# Binder substitutions on a helix and strand face of Spiroplasma cytidine deaminase

The binder covered a surface of Spiroplasma cytidine deaminase formed by the N-terminal helix, the neighbouring strands and a lysine-bearing turn. All structures and outcomes here are computed predictions, and none comes from an assay.

Target sequence: MKQYEELLAHLNSLKKFCYVPYSKFKVVCSIYLKNGKIINGVNIENAAYNPTICAERAAISQLITNGFKDEEIKYIALFSESNIPIYPCGTCRQTLSEFIDFNTNFLIFNSNGFIEKRVFAEFLPYSFNKTYIK

Starting binder, 70 residues: SRERVVRELRRMLRKYADDPEKMAEELYQIALRHGLDVSRKEAEAMVKRKFKEKIPDDEFIFNFKLINMV

Predicted structure:
């Protein structure tokens, strides 16, 4: 209970880094590693839409650039500045599926606080994923 | 309690400031005593990173609490 409050406070502190001049819709994604490192991503909008970088892709790109693997992830937190639950979009799900263990826990937050814990595989049942290949 | 975990972490950090192997073992024992999901390998990785990157004690405690839901 208190841990989710501290997680929310941490995620809220990162909102100031979001670049969202068009939608004003702030998203923060933090990857928590078993070695104690925390990797943070924020969404970066573009007027042309397609170049927009979602918070999840910003975080995963840093994970990979720092040389970490999926087995080193303890959990991922996703925060959206919204009054409704927001989950990774299809593009972010597909990108993450290349790197993230399907049993990795996602903690979902919004402006109202902690929403729920989901396993990453729950985001993939209607899309192509690496489970069928491996 | 959370207060006890933090107090034990601060004592560990002071006592073993120059001994990463003993610090890692004590971190693992703290986790065991409080029912936290931290393996010996994870404790060793956290401490190894603390020494390599010279992570301040308060930041180490903050990260430990967030990551292990203390």
């Amino acid at each position: 209970m208190k841990q989710y409050e501290e997680l929310l406070a941490h995620l809220n502190s990162l909102k100031k880094f979001c670049y969202v001049p068009y939608s004003k819709f702030k998203v923060v994604c933090s990857i928590y590693l078993k070695n104690g490192k925390i990797i943070n991503g924020v969404n970066i909008e573009n007027a042309a839409y397609n170049p927009t970088i979602c918070a999840e892709r910003a975080a995963i790109s840093q994970l990979i650039t720092n040389g970490f693997k999926d087995e080193e992830i303890k959990y991922i937190a996703l925060f959206s500045e919204s009054n409704i639950p927001i989950y990774p979009c299809g593009t972010c799900r597909q990108t993450l599926s290349e790197f993230i263990d399907f049993n990795t826990n996602f903690l979902i937050f919004n402006s109202n606080g902690f929403i729920e814990k989901r396993v990453f595989a729950e985001f993939l049942p209607y899309s192509f994923n690496k489970t069928y290949i491996k | 309690s959370r207060e006890r975990v933090v107090r034990e972490l601060r004592r560990m950090l002071r006592k073993y400031a120059d001994d990463p192997e003993k610090m890692a073992e004590e971190l693992y024992q703290i986790a065991l005593r409080h029912g936290l999901d931290v393996s010996r390998k994870e404790a060793e990785a956290m401490v190894k990173r603390k020494f390599k990157e010279k992570i301040p004690d308060d930041e180490f405690i903050f990260n430990f609490k967030l990551i292990n839901m203390v």

Binder helix 4 lay across the target's L7, H10, Y32 and I38, while helix 3 ran along target residues K34 to K37. Each step made substitutions in the baseline, the best binder so far, and was compared with it.

## Helices 3 and 4

Step 1 combined R49E and L66F. Binder R49 hydrogen-bonded to the target's G36 backbone and lay against N35 and the like-charged K37, while binder L66 nestled among target E6, L7, H10 and Y32. The pair was expected to hurt badly, and no reliable complex emerged. A phenyl ring may have been too bulky for the leucine's site, though the glutamate could also have been responsible.

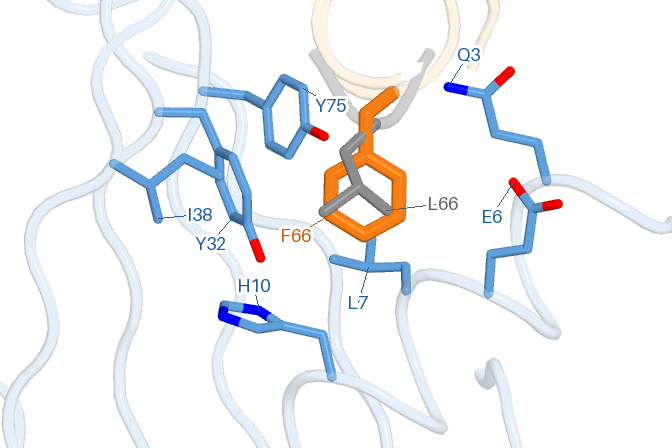
L66F near target L7, H10, Y32 and I38, with the old side chain gray, the new one orange and target residues blue. In every panel, a dashed line is a polar contact in that particular model; the text follows the consensus of the predictions, so the two can differ.

Step 2 introduced A45H, where alanine touched the target's N35, and N63F, where asparagine touched its I38. These were expected to hurt severely, leaving the binder's placement uncertain. Both added rings, and either might have crowded the interface.

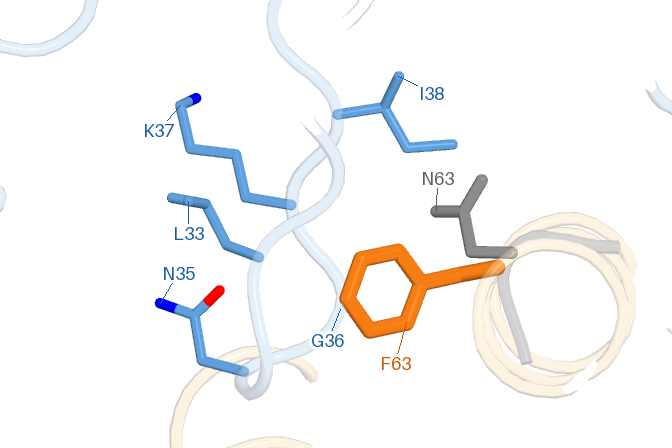
N63F, overlaid on the earlier pose, beside target G36, K37 and I38.

## The lysine-bearing edge and the strand face

Step 3 paired D18N, in a loop without steady target contact, with E42D in helix 3. Binder E42 lay against the target's K34 and formed a salt bridge with K74. The combination was expected to help and became the baseline. N18 made no lasting contact either, and D42 kept K34 but lost the bridge, so the contacts did not explain the gain.

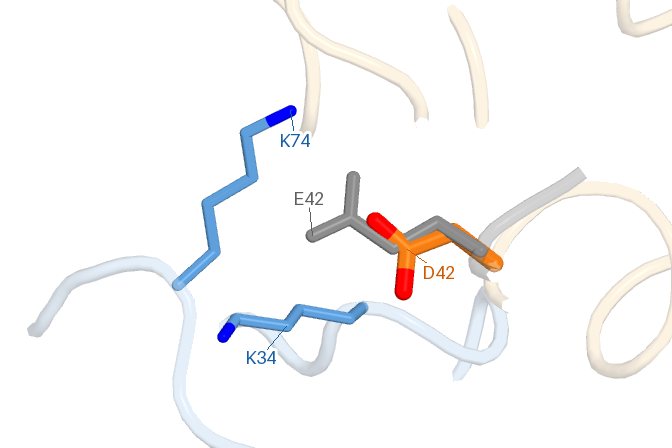
E42D with target K34 and K74.

Step 4 tried D37E and D42L. Binder loop residue D37 made a backbone hydrogen bond with the target's K74, and D42 rested on K34. A large loss was expected, with no dependable pose. Leucine removed a negative charge near the lysines, a possible cost that could not be separated from lengthening residue 37.

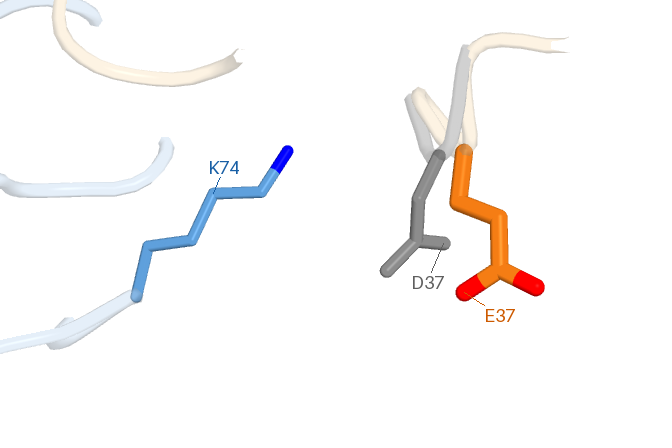
D37E, overlaid on the earlier pose, with target K74.

Step 5 made N63L and I67E in helix 4. Binder N63 touched the target's I38, and I67 lay against Y32, G36, I38 and K74. Together they were expected to hurt greatly, and the binder found no clear placement. A carboxylate may have been poorly hydrated on this largely nonpolar patch, although N63L was not tested alone.

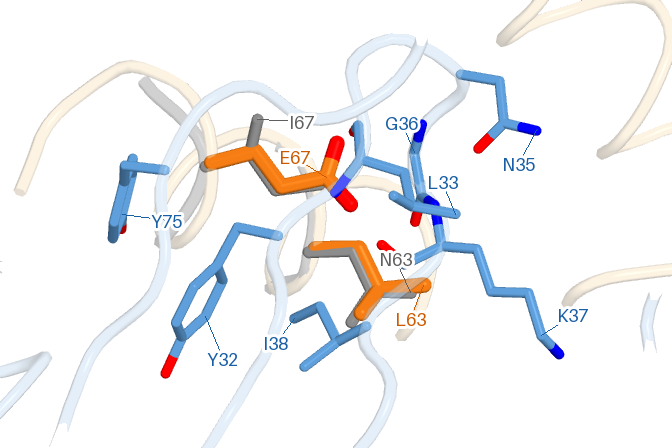
I67E and N63L, overlaid on the earlier pose, near target Y32, G36 and I38.

Step 6 changed only the binder aspartate resting on target K34, with D42Q. This was expected to hurt badly, and the complex could no longer be modelled with confidence. Glutamine is longer and neutral, suggesting that the position favored a short side chain, a negative charge or both.

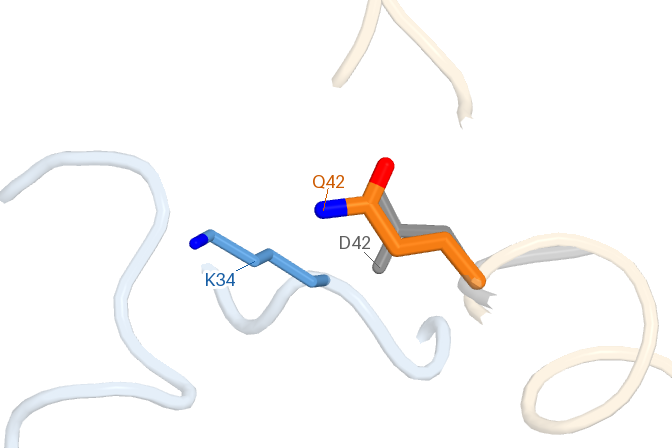
D42Q, overlaid on the earlier pose, with target K34.

Step 7 applied I67T to the binder isoleucine lying against target Y32, G36, I38 and K74. It was expected to help and was carried forward. T67 retained only K74, and binder N63 and M69 lost touch with target I38 and Y75, respectively, but binder V70 settled onto Y4 and Y75. The smaller, uncharged threonine may have let the binder's tail seat better.

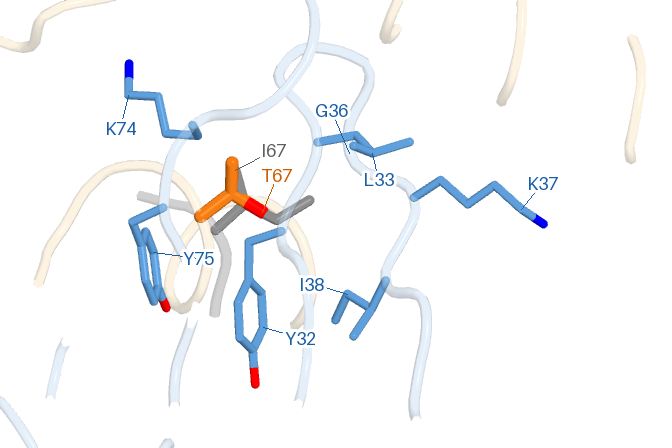
I67T among target Y32, G36, I38 and K74.

## Helix 1 and the loop before helix 3

Step 8 combined R2Q and V38A. Binder R2 in helix 1 formed a salt bridge with the target's E6, and loop residue V38 only grazed K74. The pair was expected to hurt heavily and gave no trustworthy pose. Losing the charge pair was one plausible cause, and weaker packing within the binder was another.

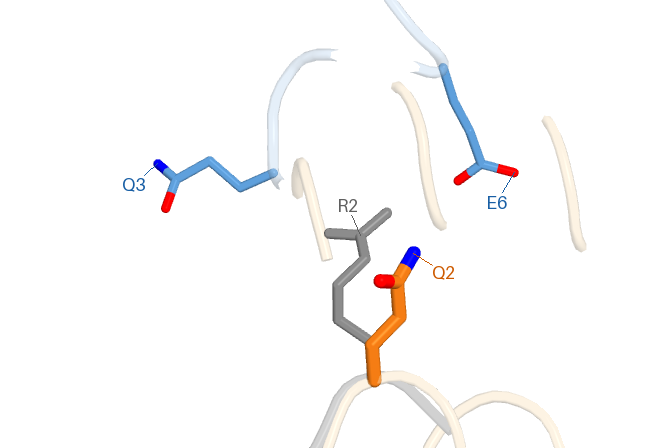
R2Q, overlaid on the earlier pose, with target Q3 and E6.

Step 9 joined D37E, at the backbone hydrogen bond with target K74, to A45V, facing target N35. The changes were expected to hurt by a wide margin. Both contacts survived, and binder R49 even gained packing and a hydrogen bond with N35. These contacts left the loss unexplained, though branched valine generally suits a helix less well than alanine.

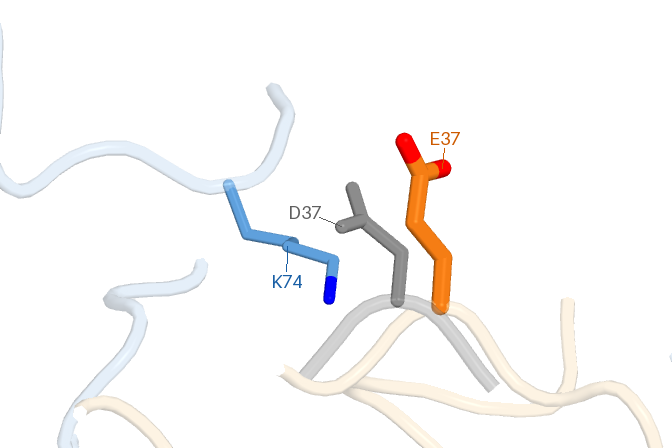
D37E with target K74.

## Helix 3 along target K37

Step 10 made A17P, in a loop with no steady target contact, and R49L. Binder R49 hydrogen-bonded to the target's G36 backbone but held its positive charge close to K37. The pair was expected to help, and both entered the baseline.

P17 remained off the interface, while L49 packed against target N35, K37 and F68. Binder E53 gained a salt bridge with K37, N63 regained I38, and D42 came near the like-charged E72. Replacing repulsion with nonpolar packing probably contributed, but proline may also have stiffened its loop.

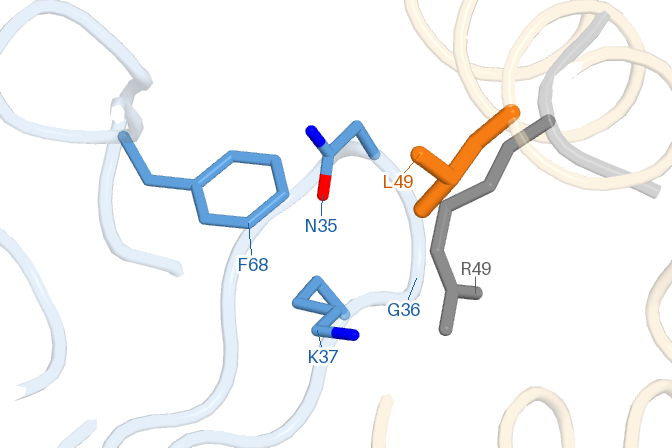
R49L with target N35, G36, K37 and F68.

Step 11 tested D42E and E53R. Binder D42 lay on the target's K34 near E72, and E53 paired with K37. They were expected to hurt substantially. E42 formed salt bridges with K34 and K74 while staying near E72, and R53 touched the target's F68 and hydrogen-bonded to its N66 backbone. The new bonds may not have repaid the lost K37 pairing, or the extra length at 42 may itself have been costly.

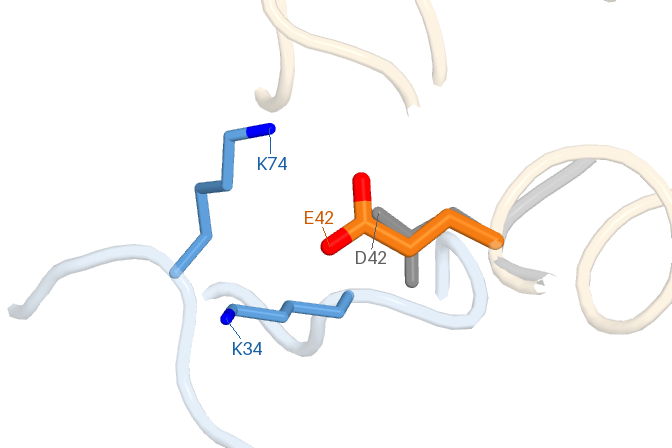
D42E with target K34 and K74.

## The C-terminal tail

Step 12 combined D37A and V70Y. Binder D37 now held target K74 through both a backbone hydrogen bond and a salt bridge, while V70 sat against Y4, L7 and Y75. The combination was expected to hurt severely. A37 kept only the backbone bond. Y70 touched target Q3, Y4 and L7 and hydrogen-bonded to the Q3 backbone, but left Y75. Binder L49 also lost F68 and T67 lost K74, suggesting a wider shift.

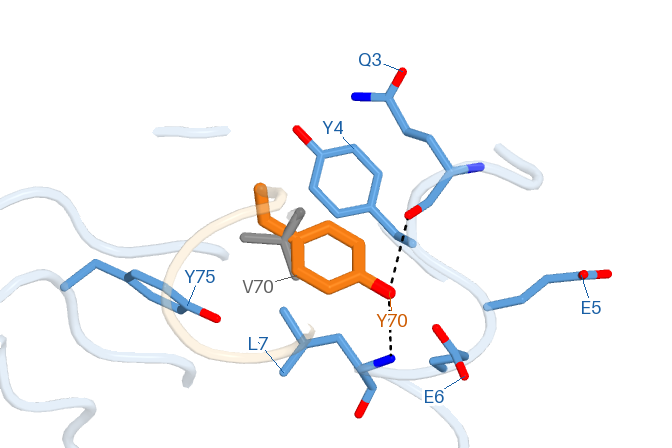
V70Y near target Q3, Y4, L7 and Y75.

Step 13 made V70Y alone, replacing the valine against target Y4, L7 and Y75. It was expected to hurt, though more moderately. Y70 again traded Y75 for Q3, this time hydrogen-bonding to the L7 backbone, and binder D37 lost its salt bridge with K74. Tyrosine seemed too large for the valine's niche, and the comparison with step 12 suggested that D37A carried a further cost.

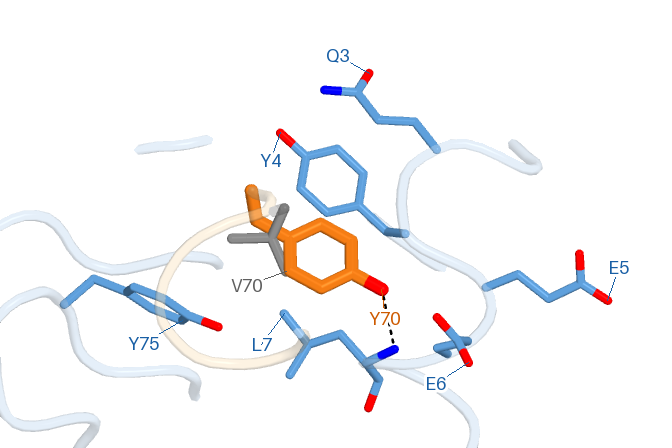
V70Y with target Q3, Y4, E6, L7 and Y75.

## Around the target's lysines

Step 14 introduced N68Y at the end of helix 4, where asparagine hydrogen-bonded to target K74. This was expected to hurt. Y68 lay against K34 and K74 and bonded to the K34 backbone, but binder D37 lost its backbone bond with K74, and L49 lost target F68. The ring probably disturbed the polar arrangement around K74.

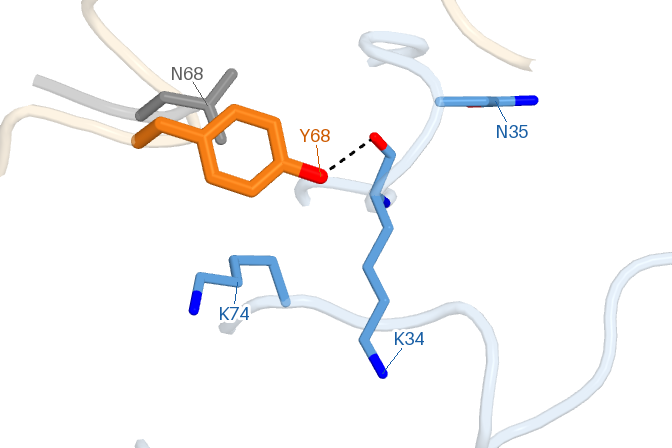
N68Y with target K34, N35 and K74.

Step 15 applied E53F to the binder glutamate paired with target K37. On its own, this was expected to hurt greatly, and no credible pose remained. As with arginine in step 11, the acid was gone, which suggested that charge pairing mattered more here than a possible contact with target F68.

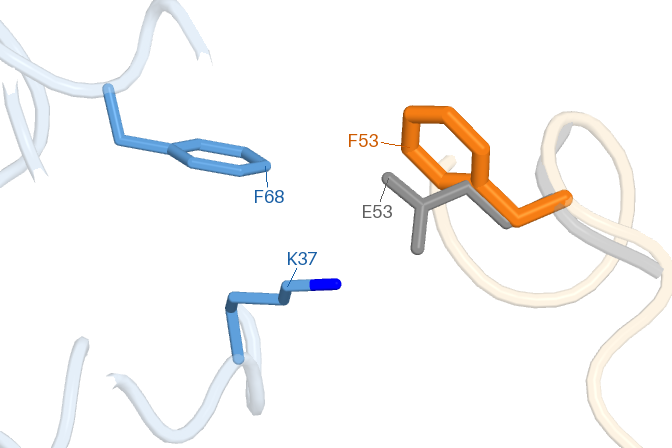
E53F, overlaid on the earlier pose, with target K37 and F68.

Step 16 combined F62Y, at the ring touching target H10, with N68L, at the hydrogen bond to K74. On balance, the two were expected to hurt. Y62 hydrogen-bonded to H10, L68 touched K34, and binder M46 and T67 gained packing around target G36. However, binder D37 lost both links to K74, and N63 lost I38. The echo of step 14 pointed toward N68L, although F62Y was never isolated.

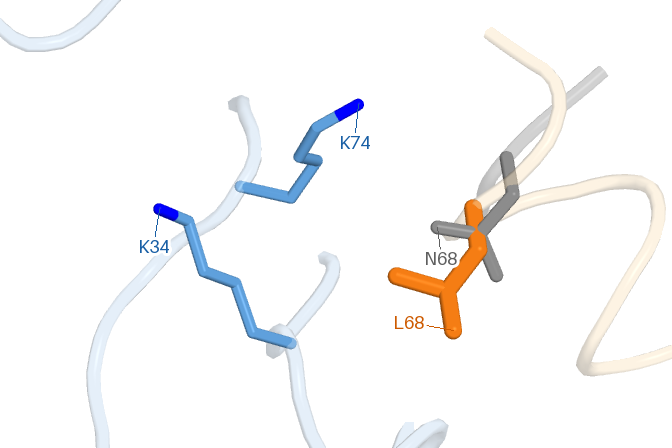
N68L with target K34 and K74.

## What the predictions favor on this surface

The best design was the baseline from step 10, carrying A17P, D18N, E42D, R49L and I67T. It had a confidently modelled interface and was predicted to be far better than the start.

Final binder: SRERVVRELRRMLRKYPNDPEKMAEELYQIALRHGLDVSRKDAEAMVKLKFKEKIPDDEFIFNFKLTNMV

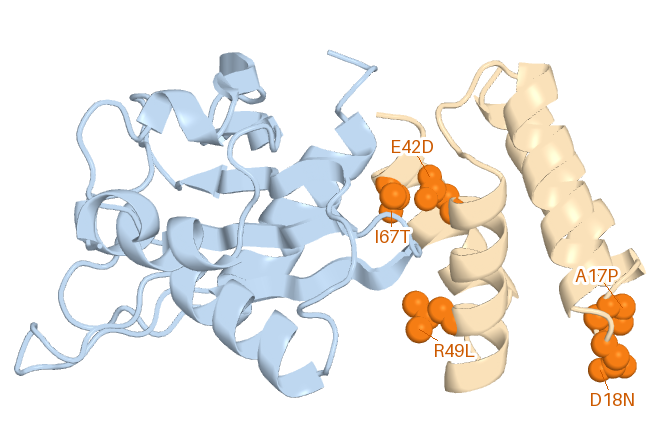
The final complex, with the target pale blue, the binder pale orange and side chains that differ from the start as orange spheres.

The predictions favored a nonpolar center, with binder L66 against target L7, Y32 and I38, F62 on H10, and a compact valine at 70 against Y4, L7 and Y75. Threonine was preferred to isoleucine at 67. Leucine at 49, beside target K37 and F68, was favored over arginine, though only tested together with A17P.

Around that center, the favored binder complemented the target's charges. D37 and N68 held target K74, the short acid D42 sat by K34, E53 paired with K37, and R2 and K65 paired with E6.

The changes to avoid, on these predictions, were tyrosine at 68 or 70 and loss of the acid at 42 or 53, and probably at 37. Larger residues at 45, 63 or 66 and glutamate at 37 or 67 looked risky, but were seen only in pairs. Extra contacts often failed to help when the existing links to the target's lysines were lost.